# Nanobody design against a Rhabditida PDZ domain-containing protein

The target is a PDZ domain-containing protein from Rhabditida: MNPCPRLCNLEKSQPTDEFGYNMQEEKGLGHFIGTVDFGGIGFRAGLALGQRIVGVNGELIHPNTANTKVISLIKQDPLKIQLLVASEEVDRWFKQNKAEYSFDHAIVIRYPTLERTPVALKRRHHHHPALAVGANSVHS

The starting nanobody, numbered sequentially along its chain: QVQLVESGGGLVQAGGSLRLSCAASGFIFSDYTMAWYRQAPGKEREWVAAINLEGDVTKYADSVKGRFTISRDNAKNTVYLQMNSLKPEDTAVYYCYVKLDEDYWGQGTQVTVSA

Predicted complex (target, then binder):
């Protein structure tokens, strides 16, 4: 069975919602998913810590793609992002086999919305945007 | 300091039009999605419209689709809301909004639509 990237469709209901992930640039290596809020939009779409972003909104993202280009694509639609992401294991396979990523050959993940217990998951104020513009540090 | 300053509110009869403006400063305006929210007395603040960085993708709440148009001028650091076919139900304080690391709101401009 060939390893496959994930195609993650994230959608907010309104601008104040959080996608619930952050992104970090590692120069020369690419753009990576950092923290992912448990049960959030990104989590339910299949984002996980350490995935490399290999595509955004139909465009492939390479290790040398400029940070400003990636941010521009992520911000293209105020309420939606489509991310193609690869785990370290998947990315290693693609690199070793000189394979090219494609939006047509991806696993689509969708986890159900989790029911909250009355006590356990109330959050204090959350201040982590989905990405940082012009910097290597990111909030979600 | 991030500042958002709304203007253009006022009193208008039902069926009329108003154009709101929001002047932005203290951040790189062209790097951010902008939005309008509104709050009627006794109600929660509700989303109205949003616009992307370049102004070519816009989104609207169902209650205003076809009547309101959001736009922006990145050279003037200003976002606009053209409100047509106004109804008494549109009466509210209208707020400009941007999300940087934190949420930022303007102080609001009152729109009052009389029957």

All structures and binding effects described here are computed, not measured.

1. The first mutant carries A50→H in CDR2, where the alanine only grazes target P15 and P78. The predicted effect is a large decrease in binding, so the starting design remains the running best. No reliable bound arrangement emerges, probably because histidine needs more room than these prolines leave.

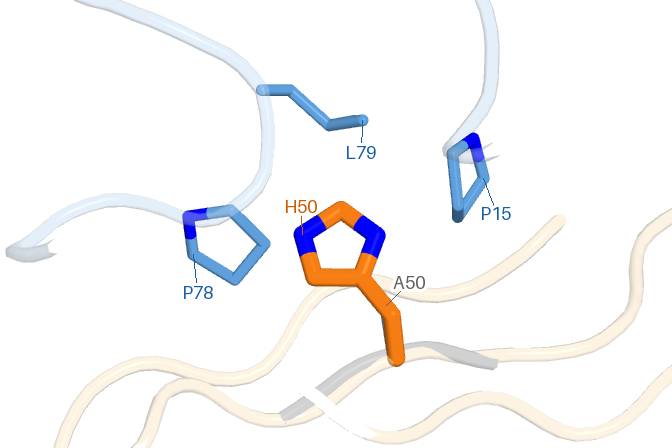
A50→H on the earlier design's pose, with the old side chain gray, the new one orange and target P15, P78 and L79 blue. Only one of the repeated predictions is pictured each time, with dashes for its possible hydrogen bonds; the description keeps to bonds found in a majority of the models.

2. This mutant combines N52→I, Y97→K and L100→M. N52 hydrogen-bonds to the backbone of target Q76 and rests on target P78, Y97 lies against target P15 and T16, and L100 has no lasting contact. Predicted binding is severely impaired, and the changes are dropped. The nanobody cannot be placed with confidence. Isoleucine cannot make the side-chain hydrogen bond, and lysine replaces a packing ring with a charge, so either could be responsible.

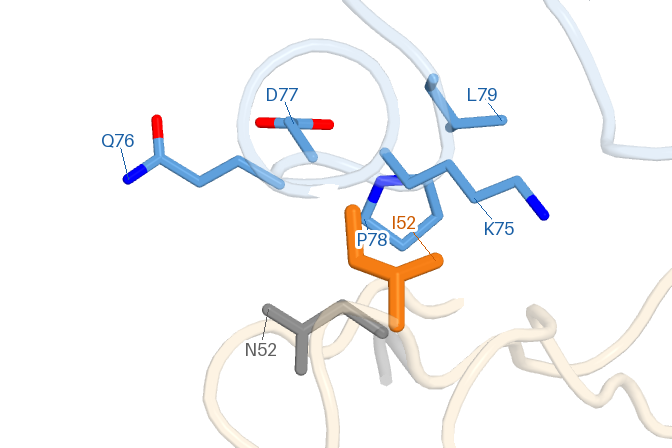
N52→I on the earlier pose, beside target Q76, D77 and P78.

3. Consider E54→K, at a CDR2 position with no persistent target contact. It is predicted to improve binding, and the mutant becomes the running best. K54 makes no persistent contact either, so direct interactions do not explain the gain. A longer-range effect of reversing the charge is possible.

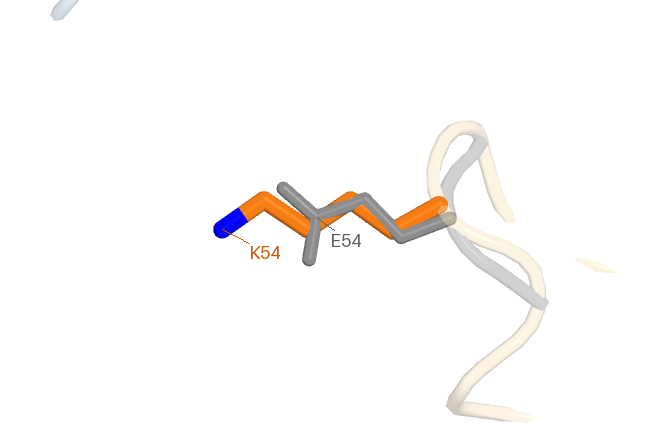
E54→K, with no target residue near enough to draw.

4. D31→L and Y32→M alter CDR1, where the backbone of D31 hydrogen-bonds to target K75 and Y32 brushes the same lysine. In modelled binding, the pair makes the nanobody far inferior to the running best and is not kept. Both new residues only skim target K75, and the hydrogen bond disappears, although binder N52 gains packing against target Q76. Since the lost bond comes from the backbone, a shift in the loop is a plausible cause.

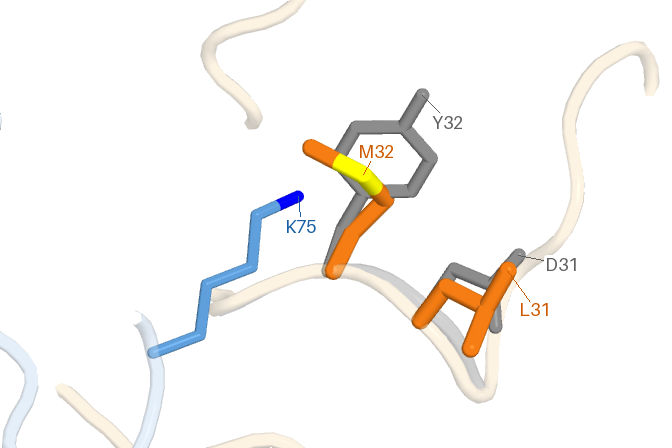
D31→L and Y32→M beside target K75.

5. L53→P changes a CDR2 residue that leans on target K75, while E102→R changes a CDR3 residue with no stable contact. The computed outcome is a gain in binding, and both join K54 in the running best. P53 keeps the contact with target K75, R102 still has no partner, and binder K99 now packs against target T16. Proline may stiffen its loop, or another charge reversal may help, but the effects cannot be separated.

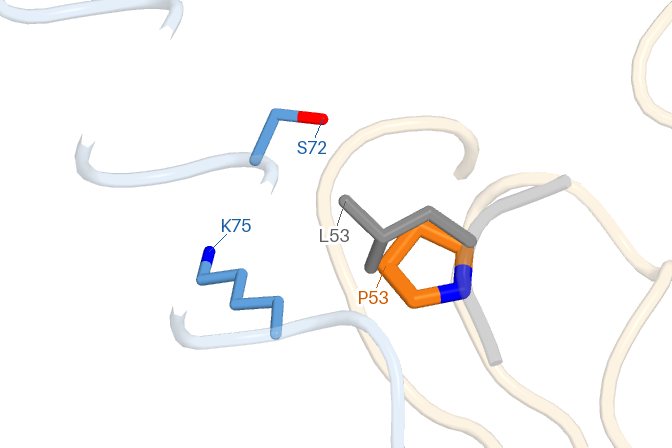
L53→P beside target S72 and K75.

6. D31→W, N52→Q and Y97→V span all three CDRs. The old residues contact target K75, target Q76 and P78, and target P15 and T16, respectively. With these changes, the target is expected to find the nanobody a much looser partner, and the running best stands. There is no dependable model of the complex. Glutamine may be too long for the hydrogen bond to target Q76, and valine too short to replace the tyrosine ring.

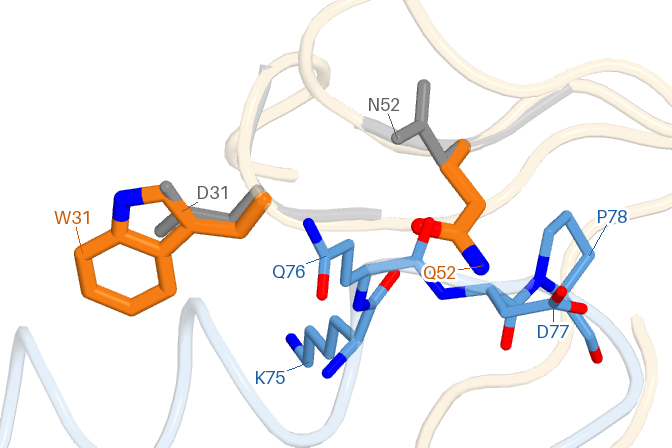
D31→W and N52→Q on the earlier pose, with target K75, Q76 and P78.

7. A50→F replaces a methyl group that now sits against target P78. Predicted binding decreases sharply, so alanine stays. The binding arrangement is again uncertain. A hydrophobic ring fails here just as the more polar histidine does, which points to size as the problem.

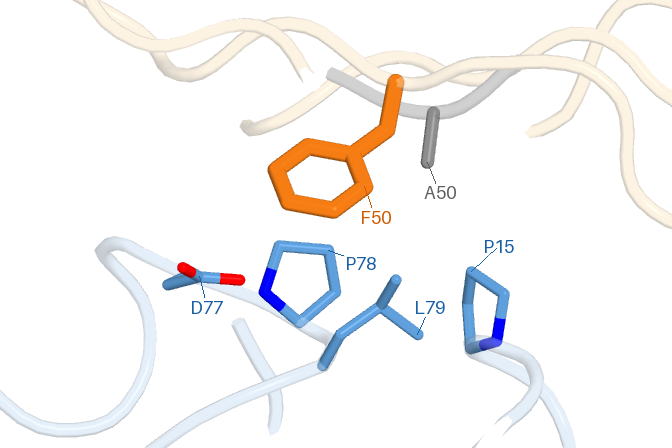
A50→F among target P15, D77, P78 and L79.

8. D31→S is paired with Y97→I, changing the residue whose backbone bonds to target K75 and the ring that covers target P15 and T16. Modelled binding is greatly impaired, and neither is retained. With no trustworthy placement, the cause is open, but a branched aliphatic chain may be a poor substitute for a flat ring against proline.

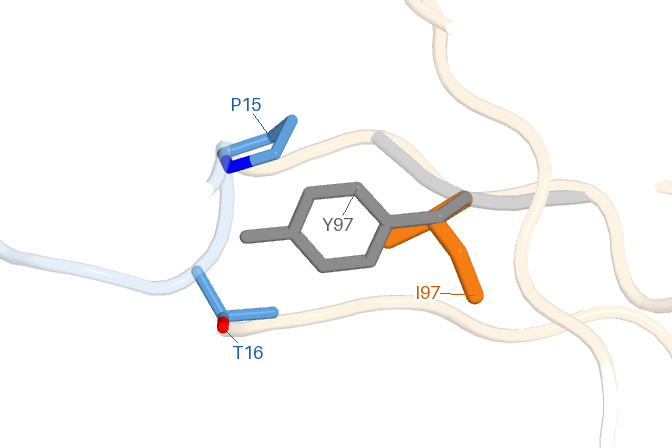
Y97→I on the earlier pose, beside target P15 and T16.

9. Take T33→Y, A50→W and V57→S together. All three old residues touch target P78, and V57 also meets target D77. The set is predicted to worsen binding greatly and is discarded. No clear complex results. Two large rings probably crowd the proline, in line with the single changes at position 50, while serine offers less nonpolar surface than valine.

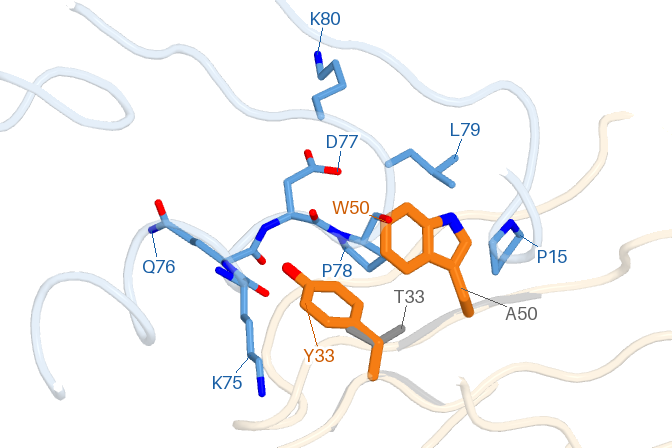
T33→Y and A50→W on the earlier pose, with target P15, K75, P78 and L79.

10. This mutant carries A35→L, P53→H and V57→M. A35 sits against target P15, P53 against target K75, and V57 against target D77 and P78. Its predicted binding falls far below that of the running best, which is unchanged. The new contacts cannot be assigned reliably. All three side chains grow, so crowding is a reasonable guess.

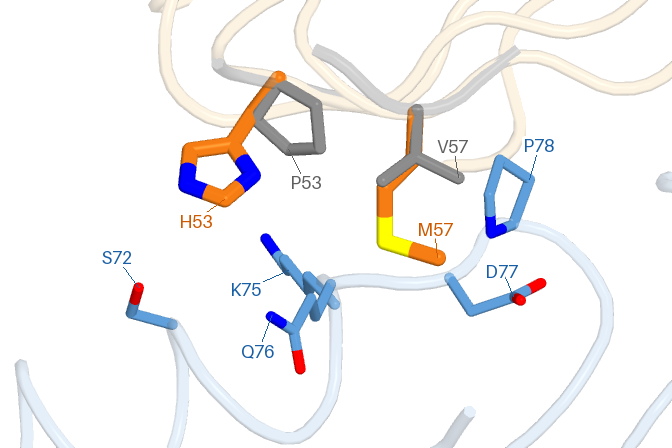
V57→M and P53→H on the earlier pose, with target K75, D77 and P78.

11. D31→N and T33→D move a negative charge along CDR1, from the residue bonded to target K75 to one resting on target P78. The expected outcome is a heavy loss of binding, and the pair is set aside. The prediction settles on no convincing arrangement. Burying a carboxylate against proline would likely be costly, though the change at position 31 may contribute.

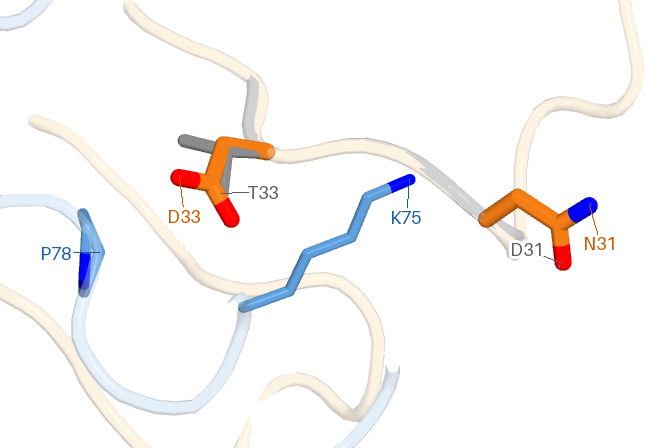
T33→D and D31→N on the earlier pose, with target K75 and P78.

12. V57→P alone replaces the valine lying across target D77 and P78. It is predicted to make the nanobody a far looser partner, so valine stays. The complex is poorly defined. Proline removes a backbone NH and restricts the chain, which may distort this part of CDR2.

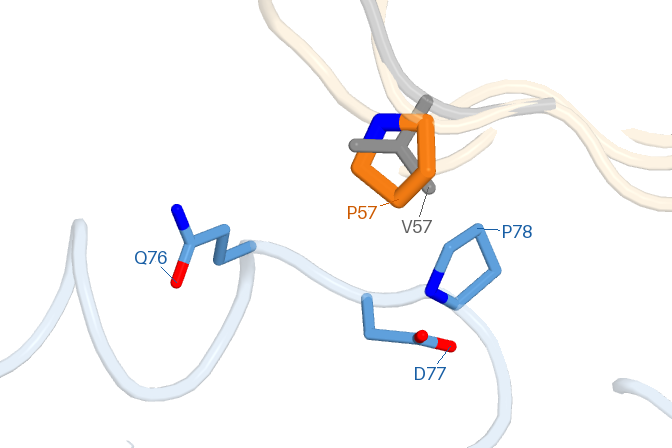
V57→P on the earlier pose, beside target Q76, D77 and P78.

13. Y32→N, T33→I and T58→P come together. Y32 lightly touches target K75, T33 rests on target P78, and T58 has no consistent contact. Predicted binding increases, and all three enter the running best. N32 hydrogen-bonds to target K75, I33 packs against both target K75 and P78, and P58 still lacks a steady contact. The added polar and nonpolar contacts with the lysine plausibly explain the gain, although no change is tested alone.

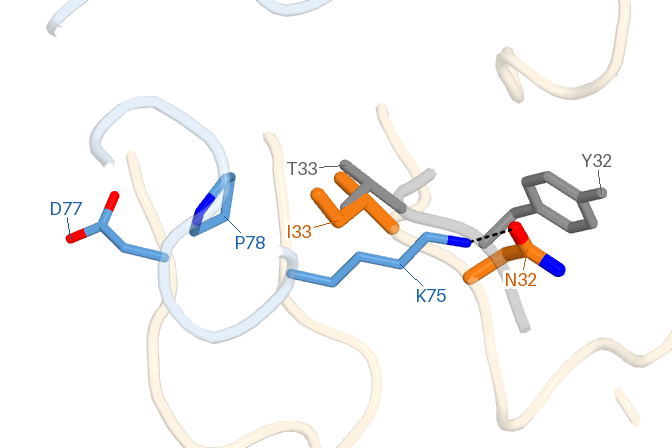
T33→I and Y32→N with target K75, D77 and P78.

14. Y97→S and K99→H alter CDR3. Y97 covers target P15 and T16, while K99 touches target T16 and forms a salt bridge with target E18. Computed binding is badly impaired, and both are rejected. S97 loses steady contact, and H99 scarcely reaches target E18. Binder Y37 also loses its hydrogen bond to target Q14 and its packing with target P15, though binder D103 picks up target T16. The losses suggest that these CDR3 residues also help hold the neighboring framework contacts in place.

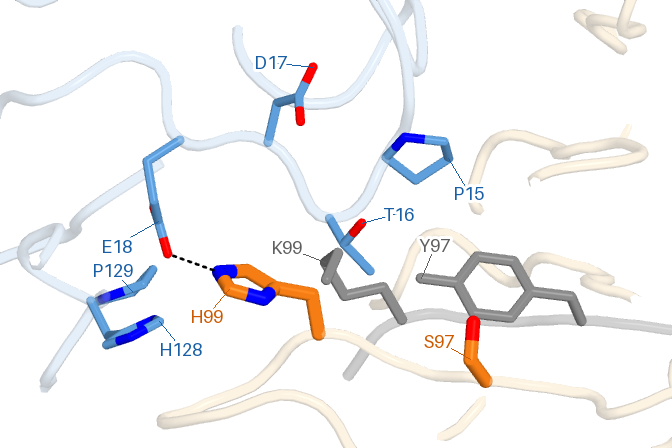
K99→H and Y97→S with target P15, T16, D17 and E18.

15. Consider A50→I, Y97→M and K99→Y. A50 meets target P78, Y97 meets target P15 and T16, and K99 meets target T16 and E18. The combination is predicted to weaken binding greatly and is not carried forward. No credible placement is found. Extra bulk at position 50, the missing ring at 97 and the missing charge at 99 could each contribute.

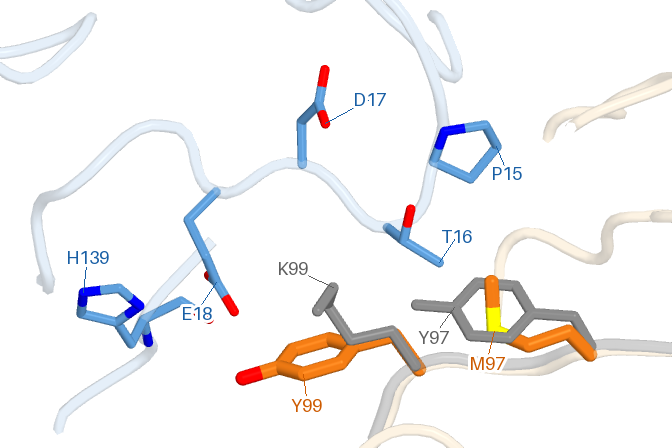
K99→Y and Y97→M on the earlier pose, with target P15, T16 and E18.

The overall best is mutant 13, which carries Y32→N, T33→I, L53→P, E54→K, T58→P and E102→R. Its interface is modelled confidently, and it is predicted to bind far better than the starting nanobody.

Its sequence is: QVQLVESGGGLVQAGGSLRLSCAASGFIFSDNIMAWYRQAPGKEREWVAAINPKGDVPKYADSVKGRFTISRDNAKNTVYLQMNSLKPEDTAVYYCYVKLDRDYWGQGTQVTVSA

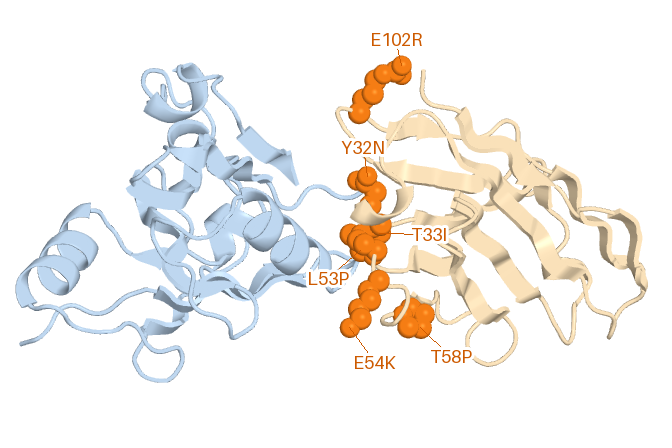
The whole final complex, with the target pale blue, the binder pale orange and side chains that differ from the start shown as orange spheres.

The predictions favor a binder that grips two stretches of the target, each around a proline. At target Q14 to E18, they favor aromatic side chains: binder Y37, W47, Y97 and W105 supply packing, with Y37 also hydrogen-bonding to target Q14 and T16. A small A35 fits against target P15, and a positive K99 pairs with target E18.

At target K75 to L79, they favor compact nonpolar side chains, with binder I33, A50 and V57 surrounding target P78, and binder P53 against target K75. Polar contacts complete the patch: N32 and the D31 backbone bond to target K75, N52 bonds to the backbone of target Q76, and K59 pairs with target D77. Outside the direct contacts, lysine is favored over glutamate at binder position 54, while R102 and P58 are supported only in combination.

The clearest things to avoid in the binder are bulk at position 50 and proline at 57, each of which alone greatly weakens predicted binding. Every mutant that replaces D31, N52, Y97 or K99 also fares far worse. Those mutants always carry other changes, so keeping these residues is prudent, but their individual importance remains an inference.